# Fitting a nanobody to a helical face of a MarR regulator

The chemical problem here is a surface that mixes bulky aromatic rings with carboxylates and small polar groups, mostly along one helix. A binder has to cover the rings without leaving the nearby charges and hydroxyls short of partners. The target is a MarR family transcriptional regulator from Burkholderiaceae, possibly just one domain of it, and the binder is a 118-residue nanobody.

Target sequence: MKKKLARHKGQAVARAILDMDWQWSSHFGDLGLNDLNYSDLFCRMWVEPEDDFAKTALYEFMPGVSRRTAVRYVQELIDAGWLLETGSEADRRIKRVSLAVSIEERLEQFLAYVHQRFATLD

Starting nanobody: QVQLQESGGGLVQAGGSLRLSCAASGTTLSNYNAGWYRQAPGKERELVAGINIGDVEFYADSVKSRFTISRDNAKNTVYLQMNSLKPEDTAVYYCAAIKSRYNGTMYWGQGTQVTVSS

A model of the two together, with the target as the first chain:
Amino acid sequence: MKKKLARHKGQAVARAILDMDWQWSSHFGDLGLNDLNYSDLFCRMWVEPEDDFAKTALYEFMPGVSRRTAVRYVQELIDAGWLLETGSEADRRIKRVSLAVSIEERLEQFLAYVHQRFATLD
Amino acid sequence: QVQLQESGGGLVQAGGSLRLSCAASGTTLSNYNAGWYRQAPGKERELVAGINIGDVEFYADSVKSRFTISRDNAKNTVYLQMNSLKPEDTAVYYCAAIKSRYNGTMYWGQGTQVTVSS
Repeated sequence: MKKKLARHKGQAVARAILDMDWQWSSHFGDLGLNDLNYSDLFCRMWVEPEDDFAKTALYEFMPGVSRRTAVRYVQELIDAGWLLETGSEADRRIKRVSLAVSIEERLEQFLAYVHQRFATLD
Repeated sequence: QVQLQESGGGLVQAGGSLRLSCAASGTTLSNYNAGWYRQAPGKERELVAGINIGDVEFYADSVKSRFTISRDNAKNTVYLQMNSLKPEDTAVYYCAAIKSRYNGTMYWGQGTQVTVSS
């Protein structure tokens, strides 16, 4: 009986995880960002208290790829306009990177869904 | 060879209804998460409604209670029933399907125009 009860709780969590995966692909798949590396990057940027980051910090937010690959991914997102590269207020030669508003809005919608979905678990 | 074909768009008066269809060929659509997106001129494309492989439904707040997504596996087709249409629902509507989050290919239809007149 305990194994069956534990299994049913695990099944409920597994369905929520699949629904989370579904929602990521629905909100970001049209941009070609249906990949765990992008969810790691955006969620880590969201978790930190800062609004912008050095590029070297962003490379560390994607531990699943090589440094060279992380550099390429970050630059591709900047080139697409989904990350914004700006000069710092103190020195414009120092580049800082933030989420574009359109990405922030998509991420907020995704996070709101996941928050509500996981609130239904007992 | 996955192909999606939307149909059912057109011109309708505010308060009216339309049913969009998305017929798939080259695959069994029930193996995909499916969604309807829309894009109005000068606006970003937005997710309107989705249905996952487990038949769980999602709706954007702007269309909740007015739109219904459904799937007919026998016809390999996903539908969007749109009721109580408003002029702000005017857009090109796209059907999309994606099999997997991780490196999955996203398939798109060509779009169907919905125009809601006041």

All structures and outcomes below are computed predictions about the interface, not measurements. Numbering runs sequentially along each chain rather than following an antibody scheme.

In the starting model, the binder's N33, N52, V56 and F58 gather around target W22, and N52 also hydrogen bonds to target D19. From CDR3, I98 rests against target S25 and N34, while R101 forms a salt bridge with target D21. The framework takes part too: Y37 hydrogen bonds to the backbone of target S26, and R45 pairs with target D30.

Each mutant is compared with the template, meaning the best design so far. Substitutions always refer to the binder.

## CDR3 and the loop at target N34

The predicted effect of S100E with Y102Q on affinity is beneficial. In CDR3, S100 only grazes target N34, and the glutamate replacing it finds no lasting partner. Y102 lies against target L36, which the glutamine hardly reaches. Meanwhile the binder's R101 gains a hydrogen bond to the backbone of target N34, and I98 loses its contact with that residue.

Neither new side chain adds an interaction of its own, so the benefit may come from the loop settling differently. The two substitutions cannot be credited separately, and both go into the template.

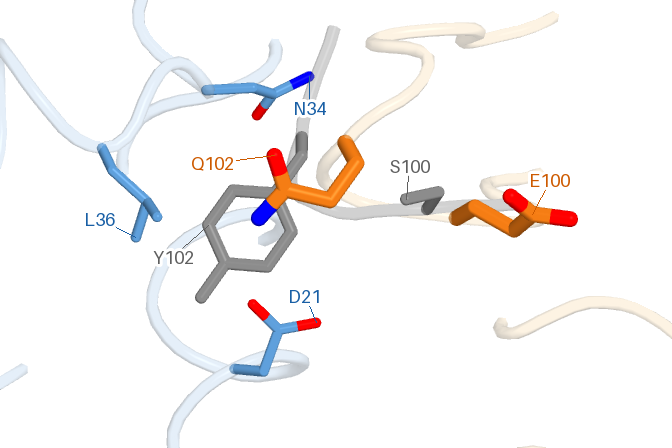
Y102Q and S100E near target D21, N34 and L36, with old side chains in gray, new ones in orange and target residues in blue. The close-ups each come from a single predicted structure, whose polar contacts are dashed; the description keeps to bonds found in a majority of the models.

If the binder is given N52Y and R101N, it will likely bind much worse. The mutant cannot be placed on the target with confidence, so only the old contacts offer clues. N52, in CDR2, hydrogen bonds to target D19 beside W22. R101 pairs with target D21, hydrogen bonds to N34 and S39, and lies along W24 and L36. Tyrosine may be too bulky for the first site, and asparagine lacks the reach and charge used at the second. Either could be responsible, and neither is kept.

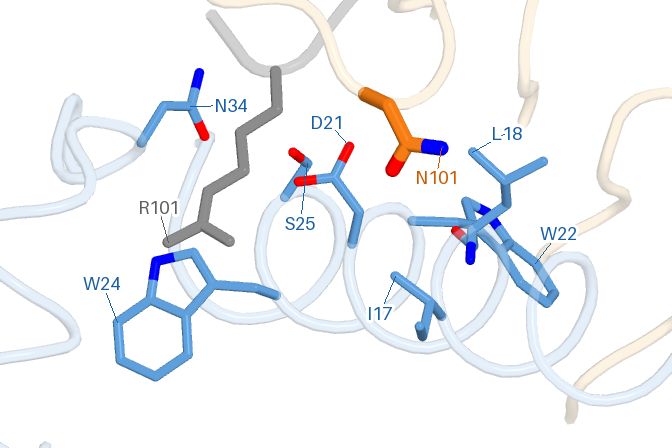
R101N overlaid on the template's pose, near target D21, W24 and N34.

## CDR2 and the patch around target W22

For this binder, F58T is predicted to hinder binding. The CDR2 phenylalanine spans target W22, Q23 and H27. Threonine stays against W22, touches Y113 and hydrogen bonds to Q23, but no longer reaches H27. In the framework, R45 loses its salt bridge to target D30 and L47 loses target H27.

There are gains, including a salt bridge from binder E44 to target R106, but they do not make up the difference. A broad ring seems to serve this patch better than a small polar group, so F58 stays.

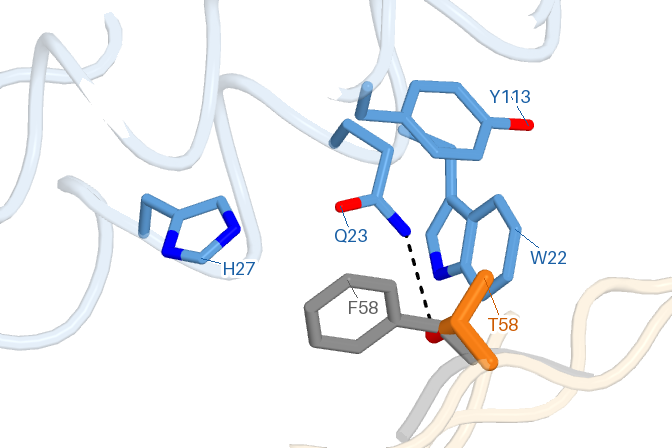
F58T among target W22, Q23, H27 and Y113.

The F58V and Q102F mutant also comes out as an impaired binder in the prediction. Valine contacts target W22 and Y113 but gives up Q23 and H27, and the binder's L47 comes away from target S26 and H27. In CDR3, the new F102 spreads across target D21, W24, D35 and L36, far more surface than glutamine covers. That extra contact does not rescue the pair. The result fits a cost for shrinking position 58, although it does not isolate one, and the template is unchanged.

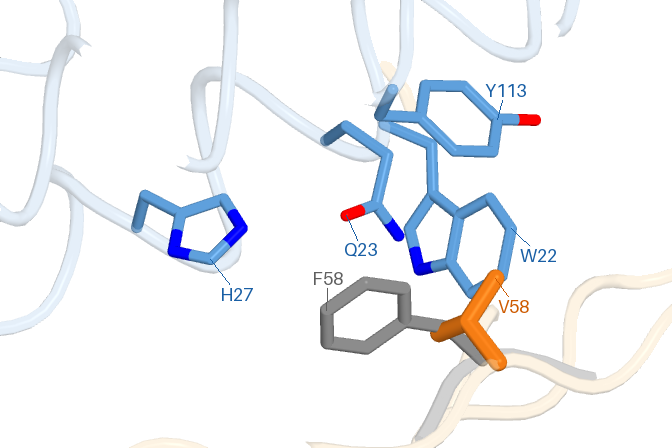
F58V with target W22, Q23, H27 and Y113.

The expected effect of N52D on affinity is strongly detrimental, and the model no longer settles on a reliable complex. The shape of the side chain hardly changes, which makes this a useful test of chemistry. Asparagine's amide can donate a hydrogen bond to target D19, whereas aspartate cannot and would set one negative charge against another. That mismatch is the likely cause, and N52 is retained.

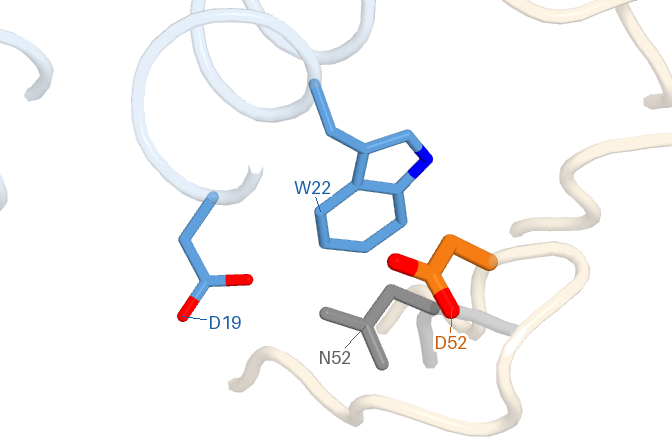
N52D beside target D19 and W22.

Given N52D together with Q102F, the binder will likely bind far worse. Again there is no trustworthy binding geometry. The amide facing target D19 is gone, and whatever phenylalanine might offer near target L36 does not compensate. Because N52D alone is enough to produce this result, we learn little about position 102. The pair is discarded.

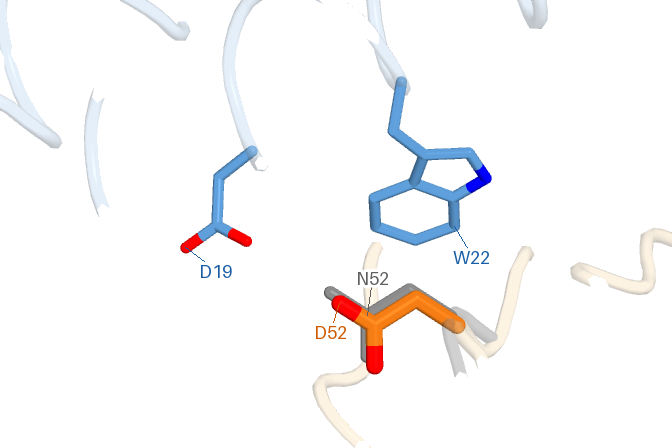
N52D in the double mutant, next to target D19 and W22.

V56F with F58L is predicted to hinder binding severely. In the template, both CDR2 residues lean against target W22, with F58 extending to Q23 and H27. The mutant yields no dependable pose. A ring at 56 may crowd the tryptophan, while leucine removes the flat aromatic face at 58. Moving the ring to the nearby position evidently does not preserve the modelled fit, and the template keeps V56 and F58.

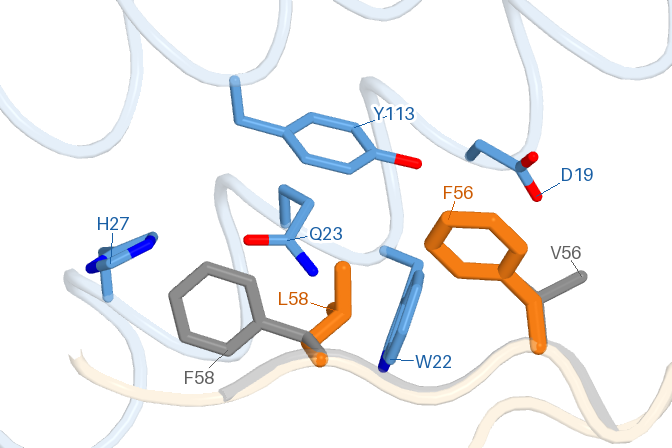
F58L and V56F overlaid on the template's pose, around target W22, Q23 and H27.

## CDR3 along target S25 to D30

The predicted verdict on I98K with Q102R is a much impaired binder. I98 sits against target S25, and Q102 makes only glancing contact with target L36. With two long cations in their place, the binding mode becomes too uncertain to interpret. The site has several acidic residues, but these two positions face a neutral serine and a hydrophobic leucine, so the added charges may lack partners. Neither is carried forward.

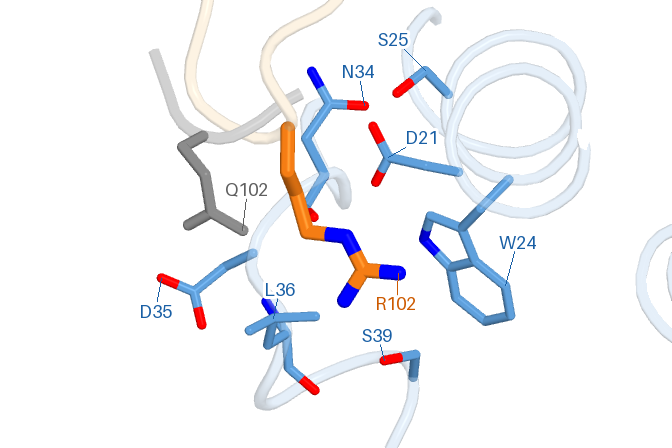
Q102R overlaid on the template's pose, near target N34, D35 and L36.

The computed effect of I98Y with E100S on affinity is beneficial. Where isoleucine contacts only target S25, tyrosine lies across W22, S25 and S26 and hydrogen bonds to W22 and S26. Position 100 returns to its original serine and now touches target D21. The binder's R101 trades its contacts with target N34 for a hydrogen bond from its own backbone to target S25.

Tyrosine plausibly suits this spot because it offers a ring to cover the helix and a hydroxyl for the polar groups on it. Removing a glutamate near target D21 could help as well. The pair becomes the new template.

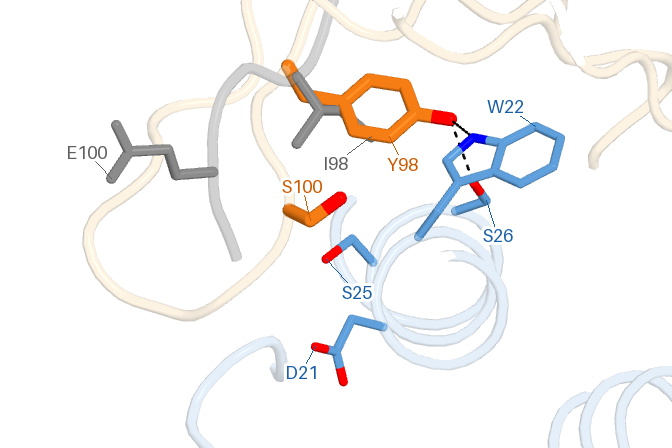
I98Y and E100S against target D21, W22, S25 and S26.

If the binder is given I51V and M106K, it will likely bind much more weakly, and no credible pose emerges. I51, in CDR2, only brushes target W22, while M106, in CDR3, covers target G29 and D30. Lysine might look like a partner for that aspartate, but the binder's R45 already serves it, and the surface over a glycine may prefer an uncharged cover. I51V could also disturb the nanobody's own packing. Both are dropped.

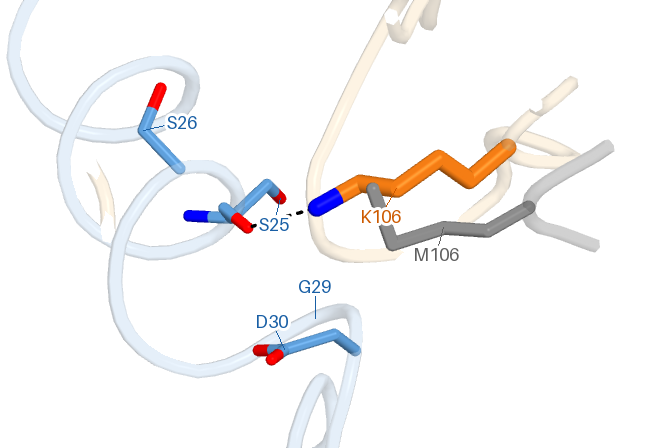
M106K near target S26, G29 and D30.

For this binder, Y98L is predicted to hinder binding heavily. Leucine keeps contact with target S25 but loses W22 and S26, along with the hydrogen bonds to them. The change spreads to other binder residues: S100 leaves target D21, R101 shifts from target S25 back to N34, and V56 slides from target W22 to D19.

This single substitution shows that a hydrophobic side chain alone does not replace Y98. The tyrosine appears to position its neighbours as well as making its own contacts, and it stays.

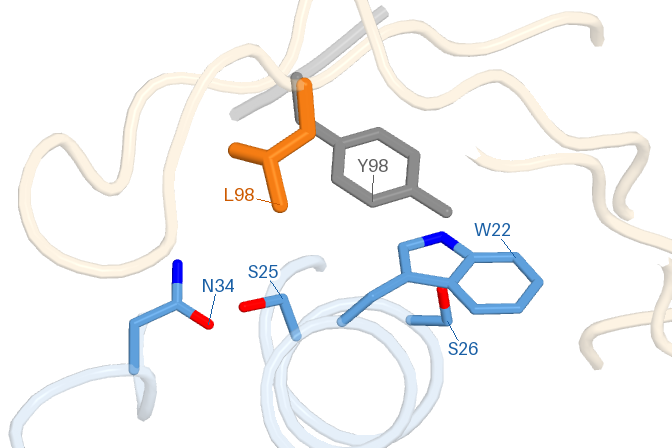
Y98L with target W22, S25, S26 and N34.

## The helix face from both sides

The F58W mutant is predicted to be an improved binder. Tryptophan touches the same target residues that phenylalanine does in this template: W22, Q23, H27 and Y113. Elsewhere, the binder's Y37 gains contact with target D30, while Y98 lets go of target W22 but keeps S25 and S26.

The contacts alone do not explain the gain. The larger ring probably covers the same patch more fully, which would agree with the poorer results for mutants carrying threonine, valine or leucine here. W58 joins the template.

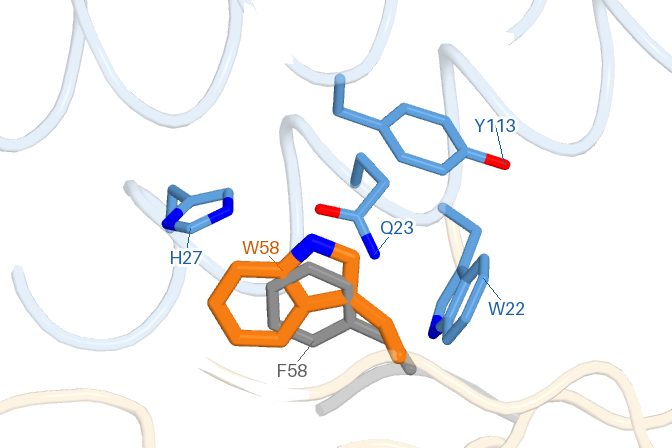
F58W among target W22, Q23, H27 and Y113.

The predicted effect of Y98R with R101Q on affinity is strongly detrimental. Arginine at 98 hydrogen bonds to target S25 but loses tyrosine's hold on S26. Glutamine at 101 only skims target L18 and D21, giving up the salt bridge and the backbone hydrogen bond to S25. The binder's S100 and M106 also pull away from target D21 and G29, respectively. CDR3 still carries an arginine, but apparently in the wrong place to serve D21. The template stands.

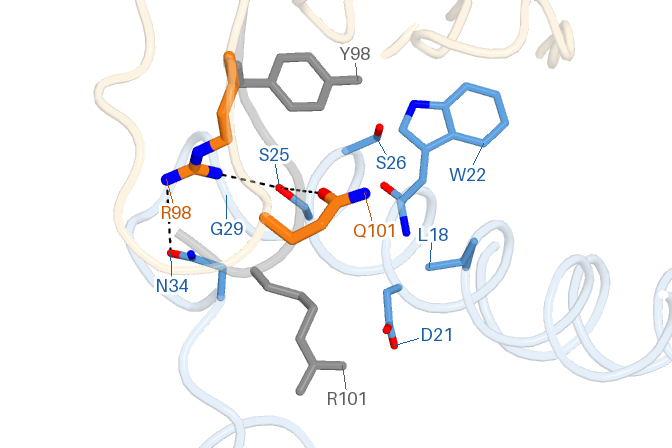
R101Q and Y98R near target L18, D21, S25 and S26.

With N33V and Y98Q, the binder will likely bind far worse. Valine in CDR1 contacts target W22 just as asparagine does. Glutamine at 98 hydrogen bonds to target S25 but no longer covers S25 and S26. As with Y98L, the binder's S100 loses target D21 and R101 loses its backbone bond to target S25. That repeated pattern points toward position 98, though a cost from N33V cannot be excluded. Neither is kept.

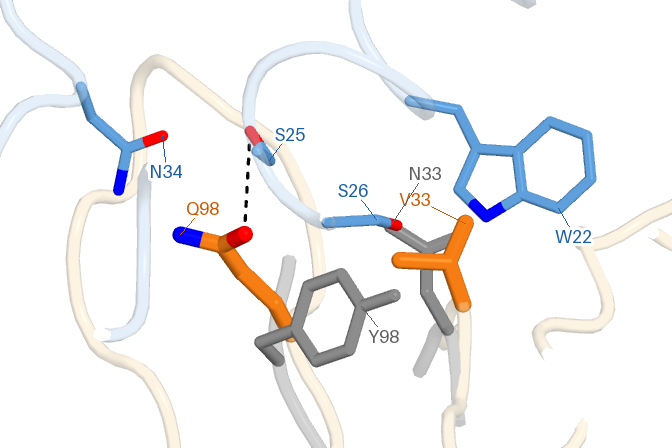
Y98Q and N33V around target W22, S25 and S26.

## Target D21 and the CDR3 tip

S100R with R101Y is expected to hinder binding. The new R100 takes over the salt bridge to target D21, while Y101 sits at the very edge of target D21 and N34 and lacks the backbone hydrogen bond to S25. The charge pair survives, so its geometry and the surrounding loop contacts probably matter too. S100 and R101 remain.

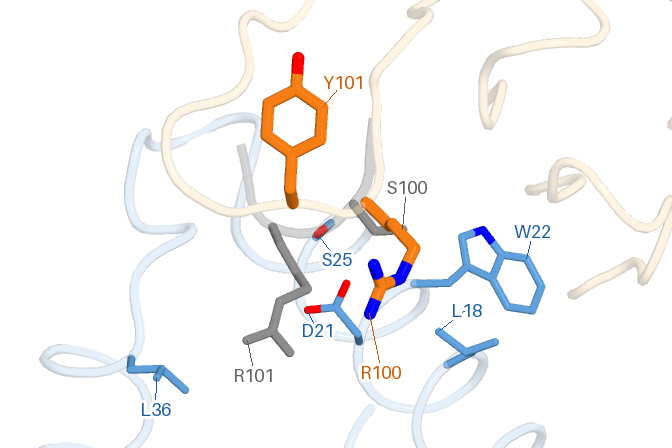
R101Y and S100R near target D21, S25 and L36.

For N33Y with S100R, the prediction is again an impaired binder. Tyrosine at 33 keeps the contact with target W22 without picking up new partners. R100 adds a salt bridge to target D21, this time with R101 still present. Nothing in these contacts explains the decline. Crowding at either site is possible, and the pair is not adopted.

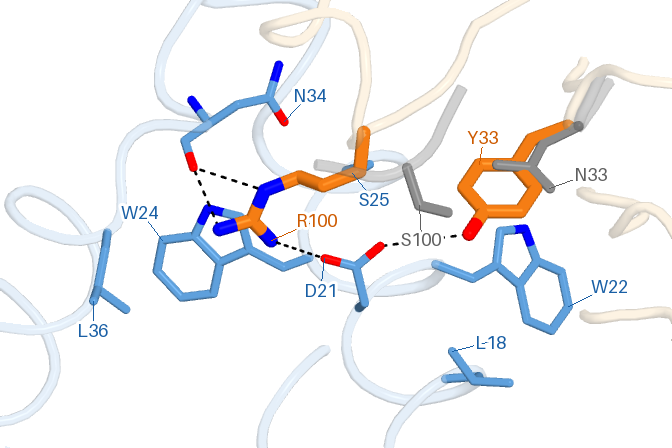
S100R and N33Y near target D21, W22 and W24.

No real effect on affinity is expected from N103T with G104H. These CDR3 positions have no persistent contact with the target before or after substitution, which probably explains the tolerance. With nothing gained, the template keeps N103 and G104.

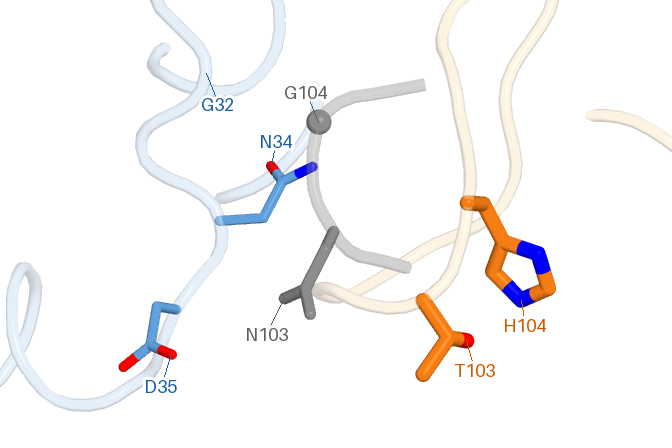
N103T and G104H near target G32, N34 and D35.

## What this target wants from a binder

The best design overall is the template produced by F58W. It differs from the start by F58W, I98Y and Y102Q, since position 100 has returned to serine. It is predicted to bind far better than the starting nanobody, although confidence in its modelled interface is only moderate.

Final sequence: QVQLQESGGGLVQAGGSLRLSCAASGTTLSNYNAGWYRQAPGKERELVAGINIGDVEWYADSVKSRFTISRDNAKNTVYLQMNSLKPEDTAVYYCAAYKSRQNGTMYWGQGTQVTVSS

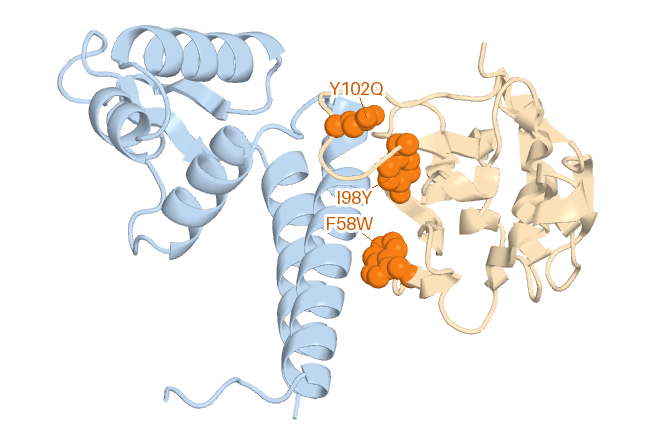
The final complex, with the target in pale blue, the binder in pale orange and side chains that differ from the start as orange spheres.

The predictions favor a large aromatic at binder position 58, with tryptophan the best of those tried, covering target W22, Q23, H27 and Y113. At 98 they favor tyrosine, lying over target S25 and S26 and hydrogen bonding to S26. They also favor a neutral hydrogen bond donor, asparagine, at 52 facing target D19. Arginine at 101 appears to be the preferred partner for target D21, though it is only ever replaced alongside another substitution.

Around that core, the best model keeps N33 and V56 against target W22, a small serine at 100 and methionine at 106 over target G29 and D30. Framework residues Y37, R45, L47 and W108 hold the stretch from target S26 to D30, but none is tested by substitution. Positions 103 and 104 look tolerant, and the contribution of Q102 is unresolved.

The predictions argue against a carboxylate opposite target D19, a smaller side chain at 58, and replacing Y98 with an aliphatic or flexible polar residue. They give no support to adding positive charge simply because the site is acidic: every mutant that introduces a lysine or arginine is predicted to bind worse, even when it forms a new salt bridge.